Engineer: The target is a DUF952 domain-containing protein from Rhodohalobacter, with this sequence: MSSNLIFHAVSKRNWNEFNKGGFYNPEGSKYDDGIVCVNANQLKDYINQNFKGRRQVLVLVIDKLRLIPKTVYEKEKQIYLIKDRINMDAILDKIYVKPNEEGVFDIEITED

The starting binder is a nanobody: EVQLVESGGGLVQAGGSLRLSCVASGIDVSESAMAWYRQPPGNERDWVATIVADARLYADSVKGRFTVSRDNAKNTLYLQMNSLEPEDTATYYCWDFRKKIWGQGTLVTVSS

Co-folded model of the target and the binder:
Amino acid sequence: MSSNLIFHAVSKRNWNEFNKGGFYNPEGSKYDDGIVCVNANQLKDYINQNFKGRRQVLVLVIDKLRLIPKTVYEKEKQIYLIKDRINMDAILDKIYVKPNEEGVFDIEITED
Amino acid sequence: EVQLVESGGGLVQAGGSLRLSCVASGIDVSESAMAWYRQPPGNERDWVATIVADARLYADSVKGRFTVSRDNAKNTLYLQMNSLEPEDTATYYCWDFRKKIWGQGTLVTVSS
């Protein structure tokens, strides 16, 4: 019943930089303390707080059960931190999201 | 020889319904994360829906009107589109993230 999916948002430029050698590896970036992921119900707020003004955002759909690196849940911030580079087979999809006319990323993820 | 072939597009009045099909060969739809994207005339491709494992994910603009599904026996991905609106007019593409392939697209035109 509970979802194994967590979501990571990244710009297209950073995706191109971090997607190397079969891994998503944001070495030397703001993610050095861990790659930040959120649950589906937090994604809209997270994107709009952190990517305002962008023309698009990429959302990585990540299956926690396929992750090789350690993942820590940080209760105070209600985020997941993936502590090493992400193996590509844990990334199930990459979703392109654009803001509406008001500059709001109006994405809702409904799971059956 | 991986191939995705979309069909089922056409001209439909606002409020109507269509079902799109994406027949896959060279991959197994039951094991893939697969998605529908659409490209409105003169615009970039927008994400519509993803089916992955036990989850179905939808863009806010189609939530409650569109349903993504698959038939593993026919190796086919479906998009059931109800309550169609003129802004749904686009070429619809299926996409397989792991193989990085698109289908050729099927045109949906919604008249007012």

How does it sit?

Analyst: It lies mainly against the target's strands. With each chain numbered sequentially, not by an antibody scheme, the binder's framework W47 rests on target I95 and I107. In CDR2, L57 meets target I95 and I109, V52 touches L92, and T50 hydrogen-bonds to D93. In CDR3, F97 lies along target I91 to K94.

Binder D46, R56 and K63 form salt bridges with target K98, D112 and E108, respectively. Like charges also meet, with binder D60 near target D106 and E108, and binder R98 near target R66. All structures and outcomes here come from comparing computed predictions, not from measurements.

Engineer: What does L57V do in CDR2?

Analyst: The mutant is predicted to bind more weakly than the starting design. Leucine reaches target I95 and I109, but with valine the binder cannot be placed reliably. The shorter side chain probably covers that hydrophobic patch less well.

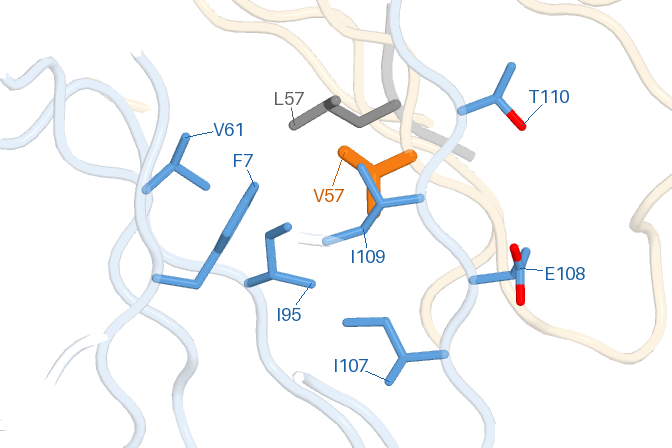
L57V, with the old side chain in gray, the new in orange, and target residues including I95 and I109 in blue. Dashes in these pictures mark polar contacts in a single prediction; some don't hold up in repeat predictions, and the text doesn't count them.

Engineer: And L57N?

Analyst: Predicted affinity falls sharply, and no dependable pose emerges. Asparagine is close to leucine in size, so its polar amide is the likely mismatch with the target's two isoleucines.

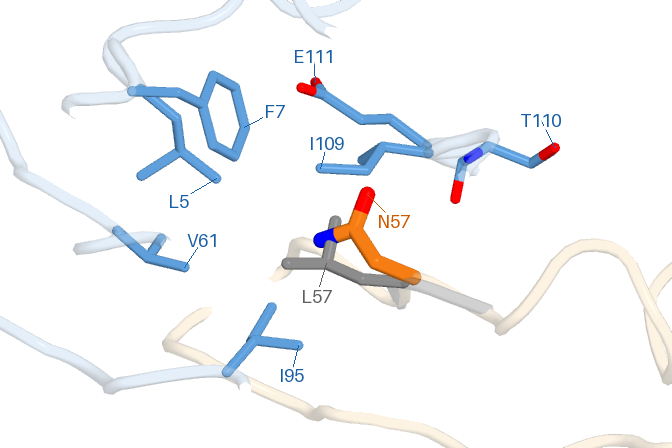
L57N laid onto the earlier pose, near target F7, V61, I95 and I109.

Engineer: How does F97W fare in CDR3?

Analyst: By the model, it is less likely to bind. Tryptophan keeps phenylalanine's contacts with target I91 to K94, reaches W15, and hydrogen-bonds to the I91 backbone. Those added contacts do not explain the decline.

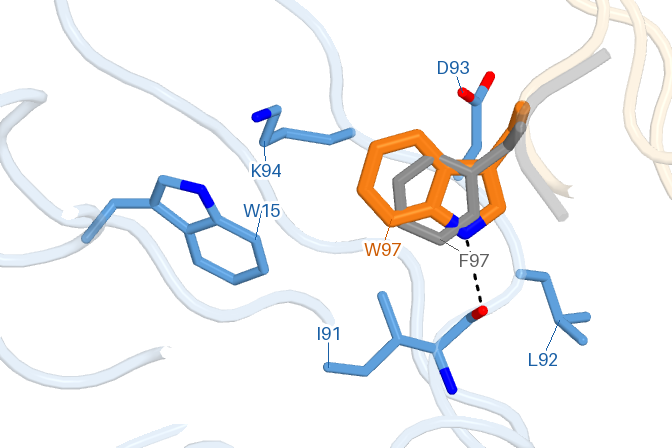
F97W beside target W15, I91, L92, D93 and K94.

Engineer: What about L57M?

Analyst: Predicted affinity is about unchanged, so the starting design remains the current lead. Methionine keeps target I95 and I109 and extends to F7 and V61, while binder Y58 gains contact with target E108. A flexible hydrophobic chain seems an adequate substitute for leucine.

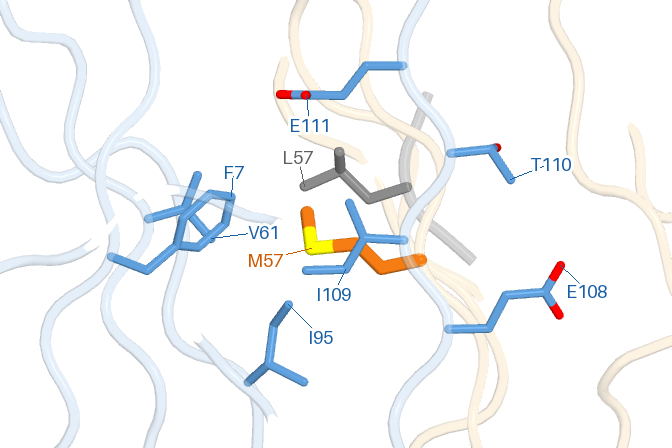
L57M among target F7, V61, I95 and I109.

Engineer: What happens with L57D?

Analyst: This mutant is predicted to bind far more weakly, and its placement is uncertain. Where leucine meets target I95 and I109, aspartate would presumably have to shed water with no opposite charge to compensate.

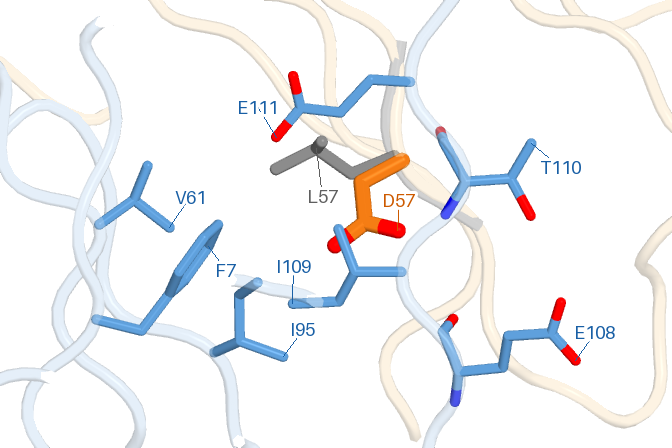
L57D overlaid on the earlier pose, with target F7, V61, I95 and I109.

Engineer: Further along CDR2, what does A59W do?

Analyst: It is about as likely to bind as the current lead, by the model, and is not kept. Alanine has no consistent target contact, whereas tryptophan lies against target V97 to N100, F105 and D106. Covering this mostly loop surface brings no evident benefit.

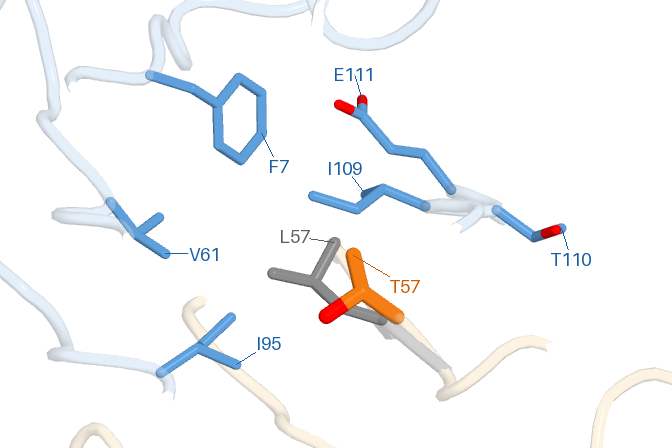
A59W beside target V97, K98, P99, N100, F105 and D106.

Engineer: How about L57T?

Analyst: There is a large fall in predicted affinity, with no trustworthy pose. Threonine resembles valine in shape but carries a hydroxyl, so it may be both too short and too polar to replace leucine against target I95 and I109.

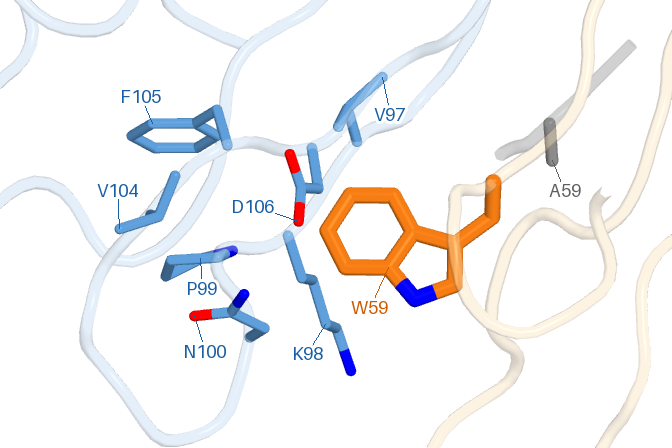
L57T placed on the earlier pose, near target F7, V61, I95 and I109.

Engineer: And L57G?

Analyst: The model makes it much less likely to bind and settles on no clear arrangement. Glycine removes the side chain that meets target I95 and I109, and it may loosen the backbone too.

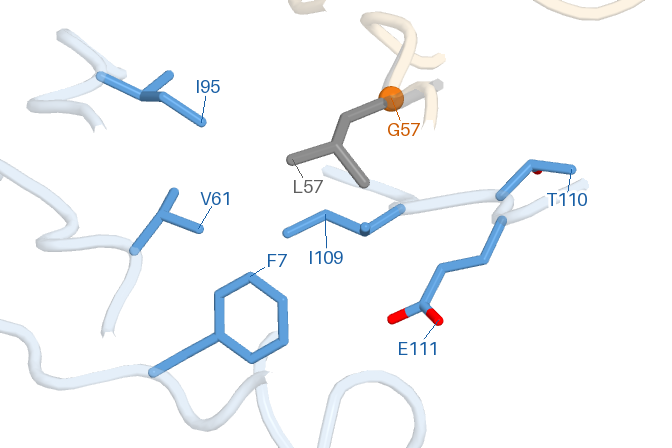
L57G superimposed on the earlier pose, with target F7, V61, I95 and I109.

Engineer: Back in CDR3, what does F97Q do?

Analyst: It is predicted to bind much more tightly and becomes the current lead. Phenylalanine spans target I91 to K94, while glutamine touches only D93, and binder T50 loses its hydrogen bond to that aspartate. The contacts alone do not explain the gain, though a polar amide may suit the charged D93 better than an aromatic ring does.

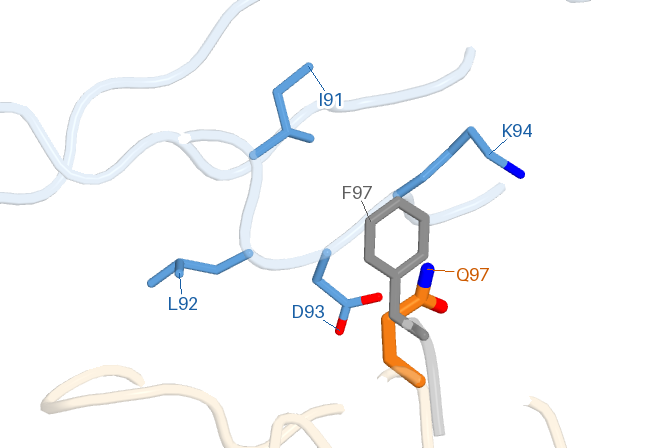
F97Q alongside target I91, L92, D93 and K94.

Engineer: With F97Q in place, what about its neighbor, R98F?

Analyst: Predicted affinity rises, making F97Q/R98F the current lead. In the F97Q background arginine has no stable partner, whereas phenylalanine rests against target L92, plausibly shielding that hydrophobic side chain from water. Elsewhere, binder D54 gains a hydrogen bond to target S3, and binder K63 comes near the like-charged target K44.

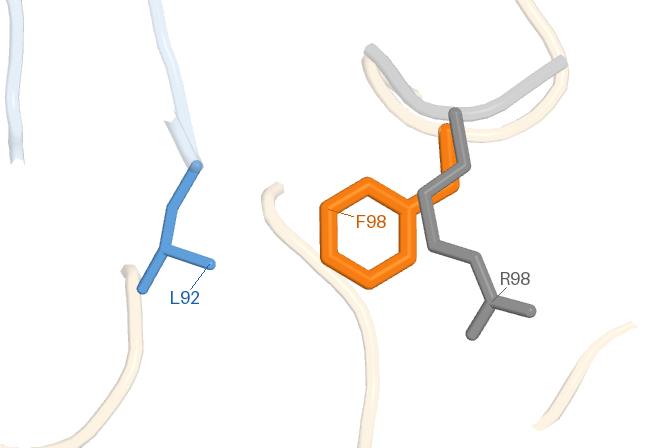
R98F next to target L92.

Engineer: What does A53Q do in CDR2?

Analyst: The mutant is more likely to bind, by the model, so the current lead is now A53Q/F97Q/R98F. Alanine touches only target L5. Glutamine keeps that contact, reaches L92 and hydrogen-bonds to target D63, suggesting that both its length and its amide are useful.

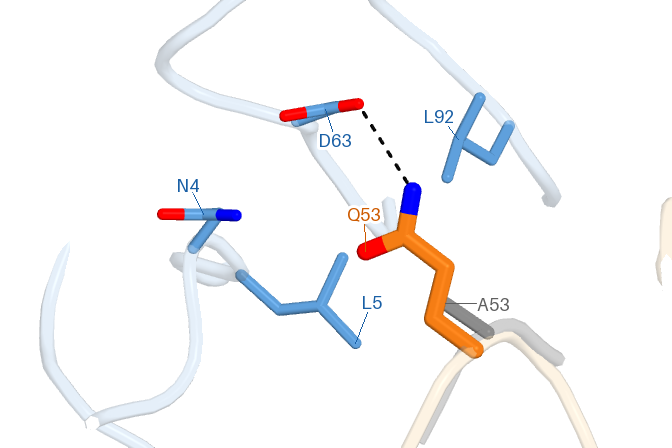
A53Q with target N4, L5, D63 and L92.

Engineer: And T50S, in the same loop?

Analyst: Predicted affinity holds about level, and threonine stays. Threonine sits against target I95, while serine, a methyl group smaller, only grazes D93 and I95. Binder V52 gains contact with target V61 and D93 as binder D54 loses its bond to S3, so the changes may offset each other.

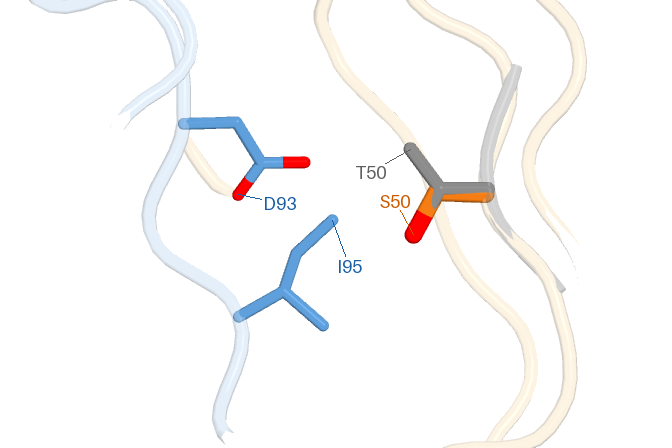
T50S near target D93 and I95.

Engineer: How does Y58F compare?

Analyst: It is predicted to bind about as tightly and is not carried forward. Either CDR2 residue lies against target E108 and pairs with it through a backbone hydrogen bond, so the tyrosine hydroxyl appears dispensable. A new hydrogen bond from the binder's G64 backbone to E108 brings no apparent advantage.

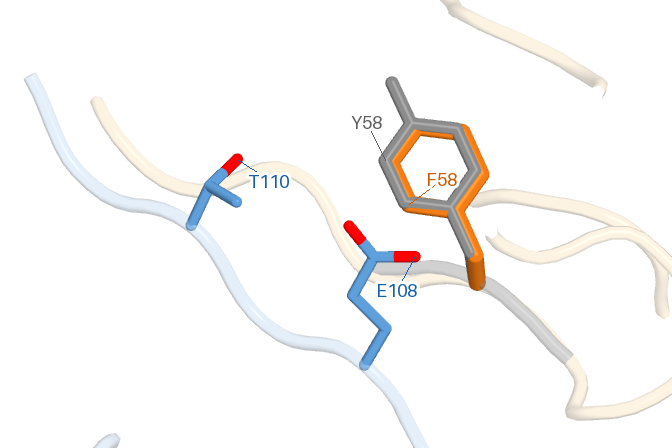
Y58F beside target E108 and T110.

Engineer: What about Q97F, restoring the starting residue?

Analyst: Predicted affinity falls steeply. Glutamine touches only target D93, while the ring spreads over L92, D93 and K94. Binder Q53 also loses target L5, and D54 loses S3, so the ring may disturb how CDR2 sits.

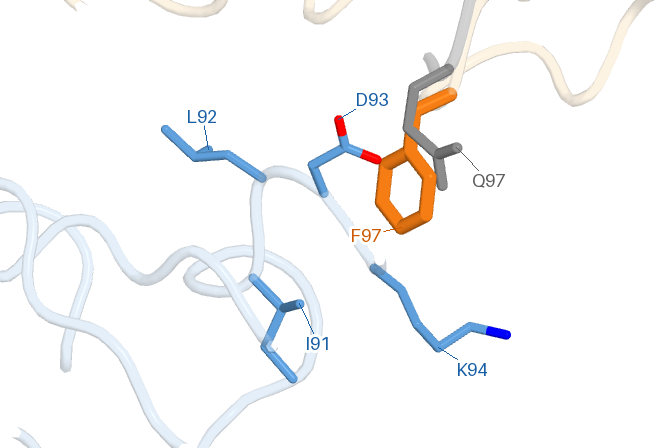
Q97F alongside target I91, L92, D93 and K94.

Engineer: And Q97M?

Analyst: By the model, this mutant is far less likely to bind than the current lead. Methionine touches target L92 as well as D93, and the binder shifts. New contacts appear, including a hydrogen bond from binder Y37 to target D93, but binder D46 loses its salt bridge to K98 and W47 leaves I107. Since methionine is roughly glutamine's size, polarity seems to matter here.

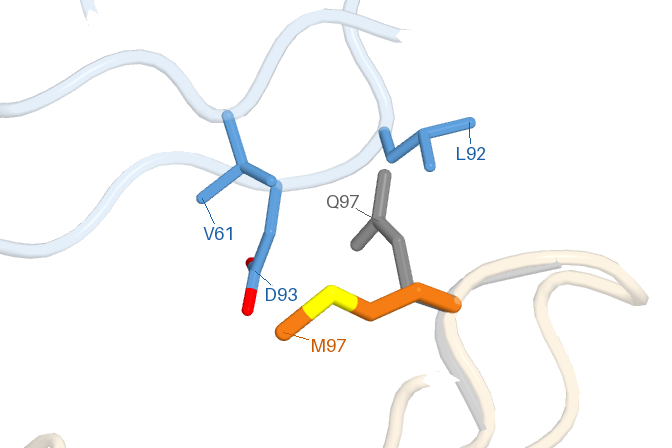
Q97M with the old binder laid onto the new pose, near target V61, L92 and D93.

Engineer: What does Q53G do?

Analyst: It is predicted to bind much more weakly, so glutamine stays. Glycine gives up the contacts with target L5 and L92 and the hydrogen bond to D63. Binder A33 and D54 also lose target D93 and S3, respectively. Contacts gained by binder T50 with D93 and R56 with D112 apparently cannot compensate.

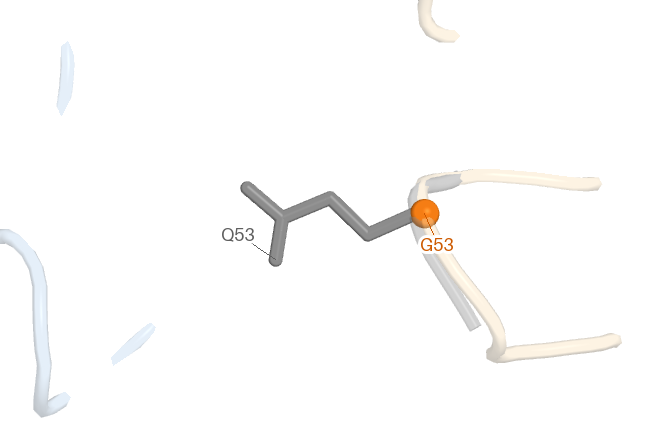
Q53G with the old binder laid onto the new pose and no target residue close enough to draw.

Engineer: Which design comes out best overall?

Analyst: A53Q/F97Q/R98F, which is predicted to bind far more tightly than the start and has a confidently modelled interface. Its sequence is: EVQLVESGGGLVQAGGSLRLSCVASGIDVSESAMAWYRQPPGNERDWVATIVQDARLYADSVKGRFTVSRDNAKNTLYLQMNSLEPEDTATYYCWDQFKKIWGQGTLVTVSS

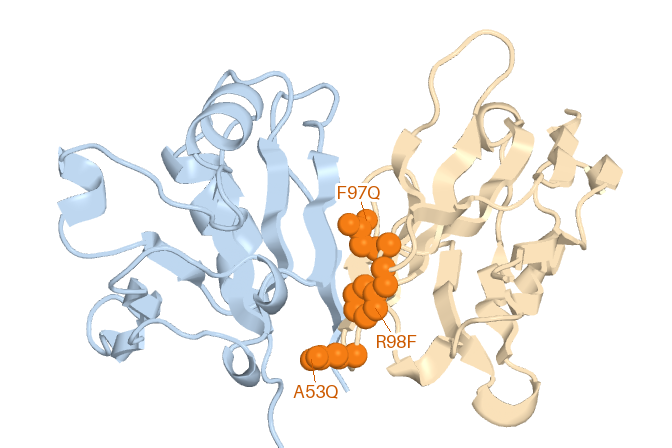
The whole final complex, with the target pale blue, the binder pale orange, and side chains that differ from the start as orange spheres.

Engineer: So what does this target want from a binder?

Analyst: The predictions favor hydrophobic cover for its strands and their edges, with binder W47 on target I95 and I107, L57 on I109, and V52 and F98 on L92. Position 57 does best with a long nonpolar side chain, leucine or methionine. Glutamine is favored at 97, beside target D93, and at 53, where it reaches target D63.

Around these, binder D54, R56 and Y58 make backbone hydrogen bonds with target D112, T110 and E108, respectively. Binder D46, R56 and K63 form salt bridges with target K98, D112 and D106, though no mutation isolates their worth. Serine at 50, phenylalanine at 58 and tryptophan at 59 are tolerated without gain.

The predictions argue against short, polar or acidic residues at 57, glycine at 53, and phenylalanine, tryptophan or methionine at 97. They favor a side chain whose chemistry matches its patch of the target over one that simply touches more of it.